Client: This site on the transcriptional regulatory protein DegU mixes exposed hydrophobic side chains with glutamates. How does an antibody Fv cover the greasy patches while giving the charges suitable partners?

The target is: MSQRKIFIVEEDLRFADKLKAFLKERPQWEVTWFATGEEAIQSAHRDPHVVIIDYHLDQLKGQGLNGIDTMKEIRKIAPEAHCWFLSGQKHYGVALQTISEGAEGYIIKDENALVEIGKILDELVEL

The starting Fv is: VH: QVQLVQSGAEVKKPGSSVKVSCKASGGIFRYYESSWVRQAPGQGLEWMGGIILQFGLTNYAQKFQGRVTITADESTSTAYMELSSLRSEDTAVYYCARSRGNNTRITFWGQGTLVTVSS VL: DIVMTQSPDSLAVSLGERATINCKSSQSLLSESTGQHLLAWYQQKPGQPPKLLIYWASRRASGVPDRFSGSGSGTDFTLTISSLQAEDVAVYYCQQSLNLIYTFGQGTKVEIK

A model of the two together, with the target as the first chain:
Amino acid sequence: MSQRKIFIVEEDLRFADKLKAFLKERPQWEVTWFATGEEAIQSAHRDPHVVIIDYHLDQLKGQGLNGIDTMKEIRKIAPEAHCWFLSGQKHYGVALQTISEGAEGYIIKDENALVEIGKILDELVEL
Amino acid sequence: QVQLVQSGAEVKKPGSSVKVSCKASGGIFRYYESSWVRQAPGQGLEWMGGIILQFGLTNYAQKFQGRVTITADESTSTAYMELSSLRSEDTAVYYCARSRGNNTRITFWGQGTLVTVSS
Amino acid sequence: DIVMTQSPDSLAVSLGERATINCKSSQSLLSESTGQHLLAWYQQKPGQPPKLLIYWASRRASGVPDRFSGSGSGTDFTLTISSLQAEDVAVYYCQQSLNLIYTFGQGTKVEIK
Repeated sequence: MSQRKIFIVEEDLRFADKLKAFLKERPQWEVTWFATGEEAIQSAHRDPHVVIIDYHLDQLKGQGLNGIDTMKEIRKIAPEAHCWFLSGQKHYGVALQTISEGAEGYIIKDENALVEIGKILDELVEL
Repeated sequence: QVQLVQSGAEVKKPGSSVKVSCKASGGIFRYYESSWVRQAPGQGLEWMGGIILQFGLTNYAQKFQGRVTITADESTSTAYMELSSLRSEDTAVYYCARSRGNNTRITFWGQGTLVTVSS
Repeated sequence: DIVMTQSPDSLAVSLGERATINCKSSQSLLSESTGQHLLAWYQQKPGQPPKLLIYWASRRASGVPDRFSGSGSGTDFTLTISSLQAEDVAVYYCQQSLNLIYTFGQGTKVEIK
């Protein structure tokens, strides 16, 4: 077993499907997809190496299920996980907030997003 | 593996400026935070400031406000620290350093650059 | 700025014996957003850059021997070398990373007695 675990937390099925298909070319990653922050948190004991979280997770639960709160809960369980955010918008204030809360980076979901994710994962798999 | 290679030693006169470079190989440059730490001979480590590379956002220690400028060039994977109005007490080894995430742990260090300020 | 104070300034310990270094911060280093104490320990040997030993107060960095351990919370932290080896002769620094302005302790020199 030489695979690293990656969690993808994304409610947008079309982007999630694109990312999952893109990562099939990187078999060193065992990809688990979650539509909600709560589901990802419940699985965090599996000790994912990387967690990619949509910043705009919109869950109506009282557990603080947005992207930042999802990361905070995952980090309590899996503190070594490399946490990265995705967003459809260029908002440097939002991006700085994610970094200040402990994220390693913030990726804009633009035409280059999949390529950037691939490069990031190529670095992280060696760590 | 991230590796940091700094520019060579410099000898400067009081009142002048020095600009030290730090070129990174490995890793994706813009997703790191870059810090500058100096150490005068026989003294402890002193954080001068840093830059959050993705945003170009700089933070400086109060002691160096107004004299230090930290910049970065993503196209060459190089960070720079410029210290102006040099004095003899600025004689030190200057380290560049990189951290993962928001600088919560500094994992990668350059080899250091000796800057000597003398008349 | 958060002030970091180490004690002692220097420490002489016999080979194989326990070395203990204390670090005190002027305010709590607990990050509410991450649940971690943002305190790191570094080792620096003569002529070399610093090397990360411990992060988040108690986590050993990759490749750091088991004899190094960190403990503490709030404002009070300890680095312990359980059985001092000759290669552990160095200066040790604590460092806080709360709030994007970082500070180091003044350092503790560890020597063989």

Consultant: We can ask that of each variant. Every structure here is modelled, and every verdict on binding is predicted from that model, not measured. Numbering runs sequentially along each chain. Antibody residues are marked heavy or light, and all others are DegU's. Each variant is made from, and compared with, the incumbent, the best design so far.

Client: Heavy Tyr31 lies against Trp84 and Ile120 and hydrogen-bonds to Glu116. What does heavy Y31K do?

Consultant: Computed binding goes down, so the starting design stays. No reliable pose emerges. Lysine could pair with glutamate, but probably cannot replace the ring's broad hydrophobic surface.

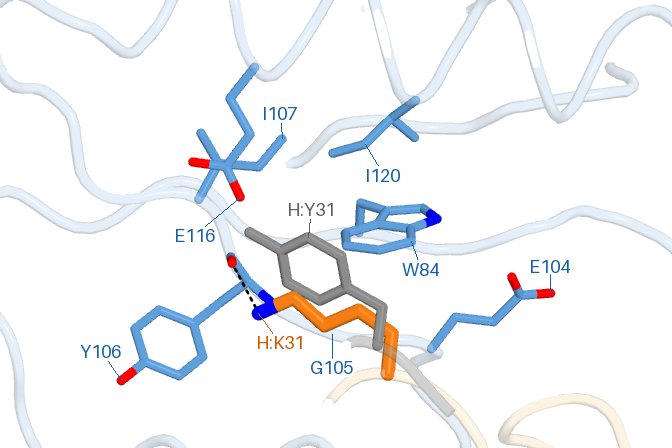
Heavy Y31K near Trp84, Glu116 and Ile120, with the old side chain gray, the new one orange and target residues blue. Each close-up shows one of several predicted models, with close polar atoms joined by dashes; the text goes by what most predictions agree on, which may be fewer bonds.

Client: And heavy G27R? The glycine only grazes Glu123.

Consultant: It ranks better and becomes the incumbent. The arginine forms a salt bridge with Glu116 and a backbone hydrogen bond to Glu123, though it lies against positive Lys119. The pose shifts, bringing heavy Ile28 onto Trp84 while heavy Arg30 loses its Glu116 bridge. The gains presumably outweigh those costs.

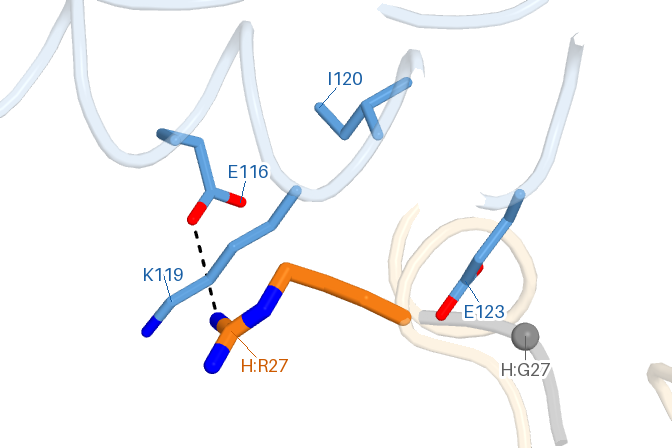
Heavy G27R beside Glu116, Lys119 and Glu123.

Client: What about heavy N102H with light Q36L? Heavy Asn102 hydrogen-bonds to the Ser100 backbone, while light Gln36 has no lasting contact.

Consultant: Computed binding is essentially level, and neither swap is kept. The histidine rests on Ile99 and the leucine brushes Pro79. Contacts form at Glu80 and disappear elsewhere, suggesting an even trade.

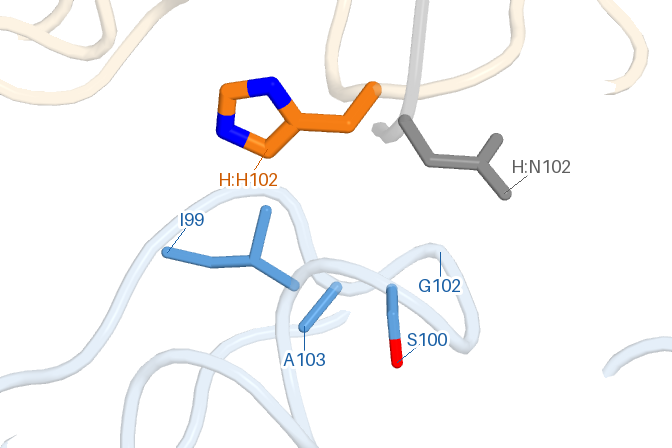
Heavy N102H near Ile99 and Ser100.

Client: Heavy Phe108 touches Leu127, and light Tyr55, in the framework, leans on Glu80 and hydrogen-bonds to it. How do heavy F108L and light Y55Q fare?

Consultant: The variant is a far poorer predicted binder and is dropped. Its pose is too uncertain to read. Removing two rings may cost packing, but I cannot apportion the blame.

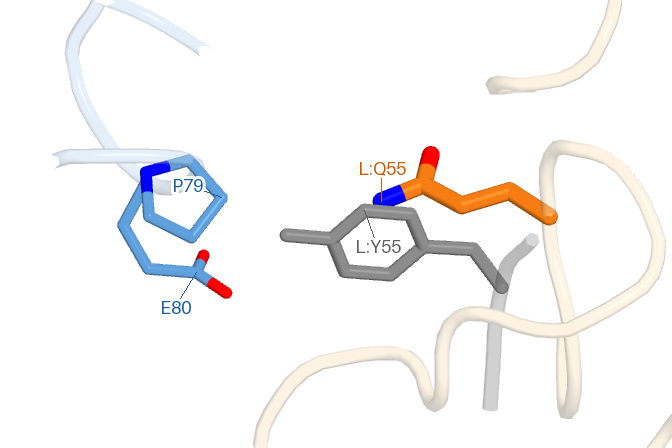
Light Y55Q beside Pro79 and Glu80.

Client: Take heavy N102T and light R59L. The asparagine bonds to Ser100's backbone, and the arginine sits against Pro79.

Consultant: That scores far below the incumbent, which stays. Again there is no trustworthy pose. Threonine may not reach the backbone, or the light chain may miss its positive charge near Glu80.

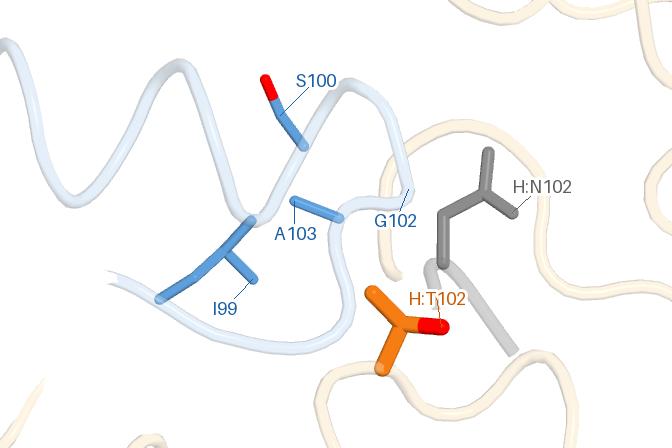
Heavy N102T near Ile99, Ser100 and Gly102.

Client: Suppose heavy R27G, heavy N102H and light E32S come together. The arginine contacts Glu116, Lys119 and Glu123, the asparagine Ser100, and the glutamate nothing consistently.

Consultant: They are predicted to destabilize the complex and are discarded. The histidine meets Ile99, the serine stays free, and the glycine hardly reaches Glu123. The pose shifts, taking heavy Ile28 off Trp84. Losing the arginine is the likeliest cause, since it helps as a lone swap.

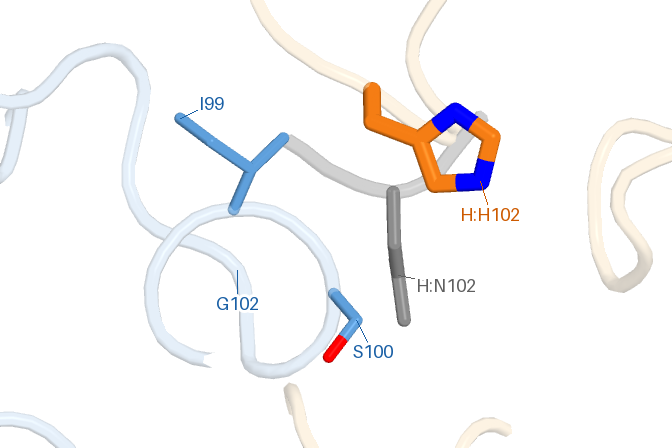
Heavy N102H with Ile99, Ser100 and Gly102.

Client: How about heavy S34I, N102H and T104R? Of those old residues, only the asparagine has a steady partner, Ser100.

Consultant: Computed binding goes up, and all three carry forward. In a shifted pose, the histidine skims a patch including Arg75, Glu80 and His82, the new arginine brushes Ile99 and Ser100, and the isoleucine makes no steady contact. Heavy Arg27 moves from Glu116 to Asp122. The benefit may lie in this overall reseating.

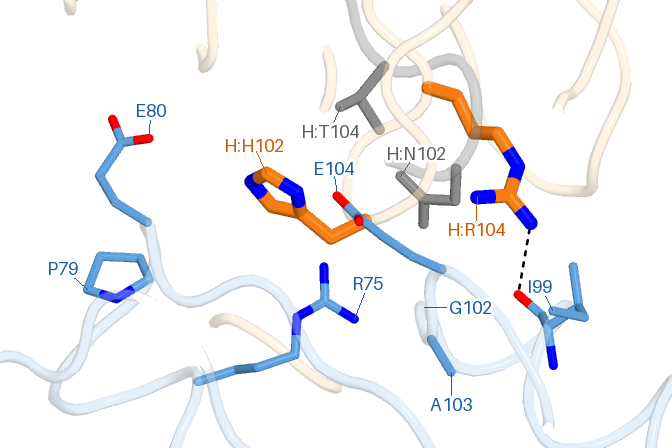
Heavy N102H and T104R near Arg75, Glu80 and Ile99, with the old binder laid onto the new pose.

Client: Heavy S99I, heavy I106L and light H37N all replace residues without regular target contacts. What happens?

Consultant: The variant scores above the incumbent and replaces it. The new residues also stay off DegU, so contacts do not explain this. A change in loop shape is one possibility.

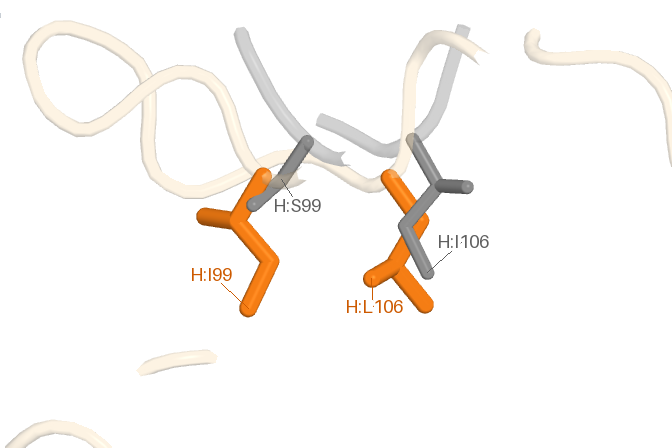
Heavy I106L and S99I, with no target residue close enough to draw.

Client: Now heavy R27G, H102N and R104T. Heavy Arg27 pairs with Asp122 and bonds through its backbone to Glu123. Heavy His102 touches Arg75 and Gly102 and bonds to Pro79's backbone, while heavy Arg104 bonds to Ser100's.

Consultant: It ranks far worse, so the incumbent holds. The glycine grazes Glu123, the asparagine keeps only Gly102, and the threonine loses contact. Heavy Ile28 also leaves Trp84, Ile120 and Glu123. Together, the smaller residues seem to loosen two regions at once.

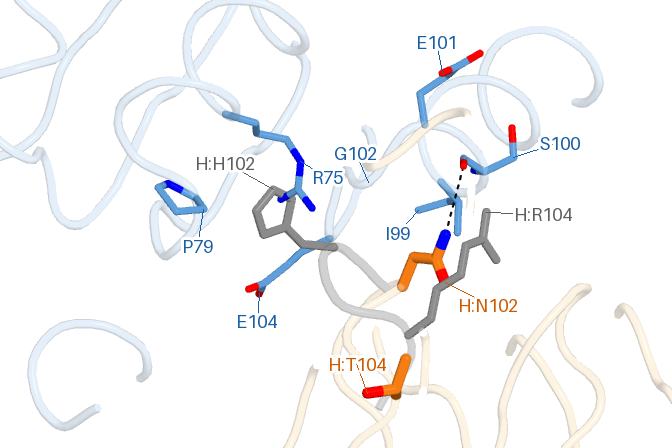
Heavy H102N and R104T near Arg75, Pro79 and Ser100.

Client: Heavy Ile28 nestles among Trp84, Lys119, Ile120 and Glu123, with a backbone hydrogen bond to the last. What of heavy I28Y?

Consultant: Computed binding goes down sharply, and isoleucine stays. Tyrosine retains only Lys119 and Ile120, and heavy Tyr32 stops packing against Glu123. The long ring probably fits badly where a compact, branched side chain sits.

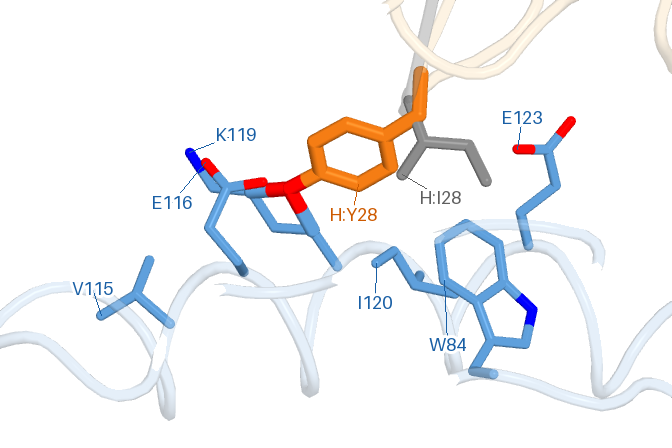
Heavy I28Y among Trp84, Lys119, Ile120 and Glu123.

Client: And heavy L53V with R105V? The leucine has no steady contact, and the arginine just reaches Glu80.

Consultant: This is a better predicted binder and the new incumbent. Neither valine engages DegU, but heavy His102 now hydrogen-bonds to Glu80 and packs against it and His82, while heavy Arg27 loses its Glu123 bond. Perhaps removing heavy Arg105 makes room for the histidine, though neither swap is isolated.

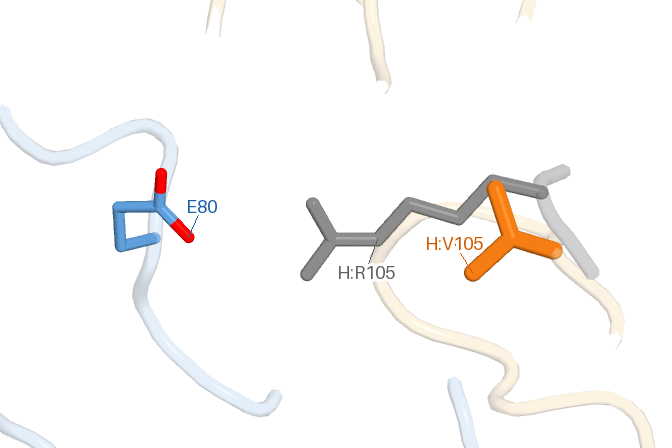
Heavy R105V near Glu80.

Client: Heavy Phe55 covers Tyr92, Ala95 and Ile99, and heavy Leu57 meets Leu96. What follows from heavy F55I and L57V?

Consultant: The pair is predicted to stabilize the complex and is kept. The isoleucine contacts Tyr92 and Leu96, and the valine retains Leu96. Heavy Ile52 now reaches Ile99, and heavy Gln54 settles against Tyr106. Smaller hydrophobic side chains may let the whole loop fit this helix more snugly.

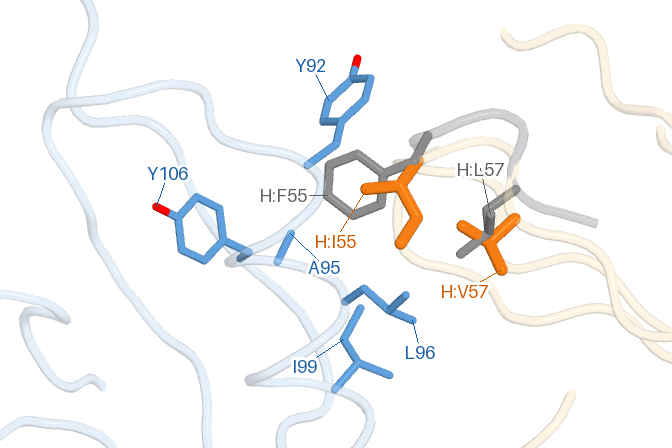
Heavy F55I and L57V against Tyr92, Leu96 and Ile99.

Client: What about heavy Y31R? The tyrosine still touches Trp84 and Ile120 and bonds to Glu116.

Consultant: It scores far below the incumbent and is dropped. Arginine forms a salt bridge with Glu116, bonds to the Tyr106 backbone and touches Trp84 and Ile107, but gives up Ile120. Elsewhere, polar contacts reshuffle and heavy Val57 leaves Leu96. As with lysine, a flexible cation seems a poor substitute for this ring.

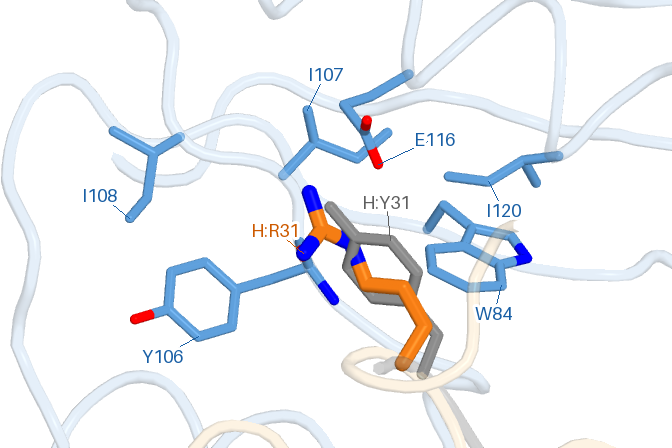
Heavy Y31R near Trp84, Tyr106, Glu116 and Ile120.

Client: Consider heavy R27Y, R98K and R104Y. Those arginines respectively lie against Lys119, pair with Glu123 and bond to the Ile99 backbone.

Consultant: Computed binding goes far down, so the arginines remain. Heavy Tyr27 only brushes Glu123, although the lysine keeps the bridge and heavy Tyr104 bonds to the backbones of Ile99, Ser100 and Gly102. Neighboring residues lose packing against Glu123, Ile99 and Leu96, which may outweigh the added bonds.

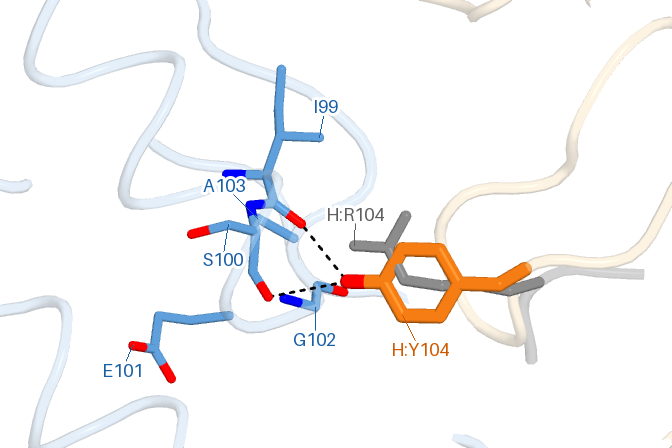
Heavy R104Y beside Ile99, Ser100 and Gly102.

Client: And heavy R104E with light Y55K? The arginine bonds to Ile99's backbone, and the tyrosine packs and bonds with Glu80.

Consultant: The variant ranks worse and is not kept. Lysine forms a salt bridge with Glu80, but the glutamate finds no partner, heavy His102 loses its Glu80 bond and heavy Val57 leaves Leu96. A carboxylate cannot donate a hydrogen bond to a backbone carbonyl, which may be part of the reason.

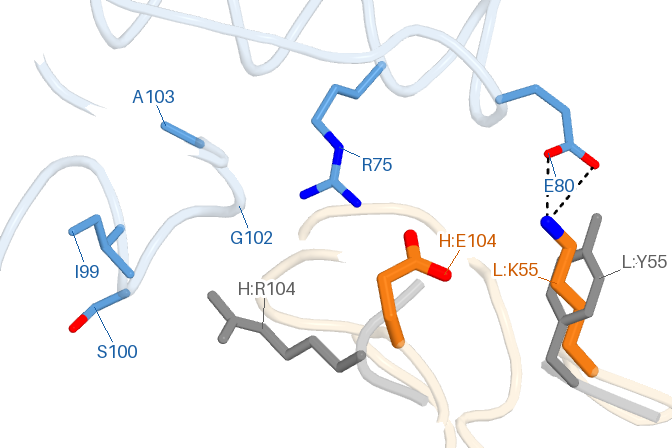
Heavy R104E and light Y55K near Glu80, Ile99 and Ser100.

Client: Which design comes out best overall?

Consultant: The one carrying heavy G27R, S34I, L53V, F55I, L57V, S99I, N102H, T104R, R105V and I106L, plus light H37N. It is a far better predicted binder than the start, with a confidently modelled interface.

Its sequence is: VH: QVQLVQSGAEVKKPGSSVKVSCKASGRIFRYYEISWVRQAPGQGLEWMGGIIVQIGVTNYAQKFQGRVTITADESTSTAYMELSSLRSEDTAVYYCARIRGHNRVLTFWGQGTLVTVSS VL: DIVMTQSPDSLAVSLGERATINCKSSQSLLSESTGQNLLAWYQQKPGQPPKLLIYWASRRASGVPDRFSGSGSGTDFTLTISSLQAEDVAVYYCQQSLNLIYTFGQGTKVEIK

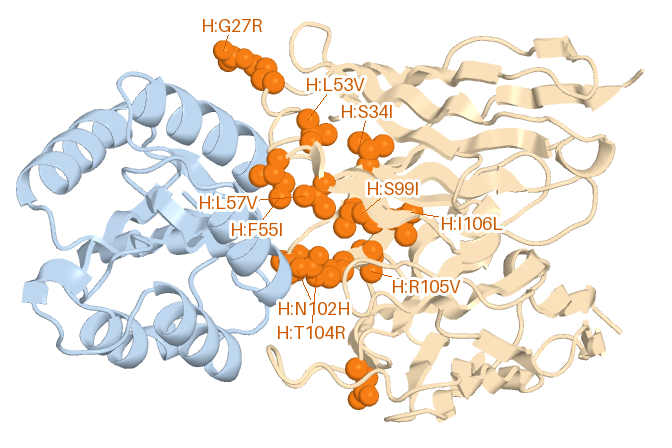
The final complex, with the target pale blue, the binder pale orange and side chains that differ from the start as orange spheres.

Client: So what does this target want from a binder?

Consultant: The predictions favor closely fitted hydrophobic packing with polar partners around it. Near Trp84 and Ile120, they favor compact, branched heavy Ile28 and aromatic heavy Tyr31, with arginine over glycine at heavy 27. Single swaps support those three choices.

The rest depends on grouped swaps and contacts, so it is less certain. Modest aliphatic side chains at heavy 52, 55 and 57 suit the helix bearing Tyr92, Leu96 and Ile99, and heavy Arg104 offers its backbone a hydrogen bond. Glu80 takes hydrogen bonds from heavy His102 and light Tyr55 and a salt bridge from light Arg59, while heavy Tyr32 and Arg98 serve Glu123.

The predictions disfavor tyrosine at heavy 28, cations at heavy 31 and, more tentatively, an acid at heavy 104 or losing the ring at light 55. A new salt bridge or hydrogen bond is not expected to be enough when the surrounding packing suffers.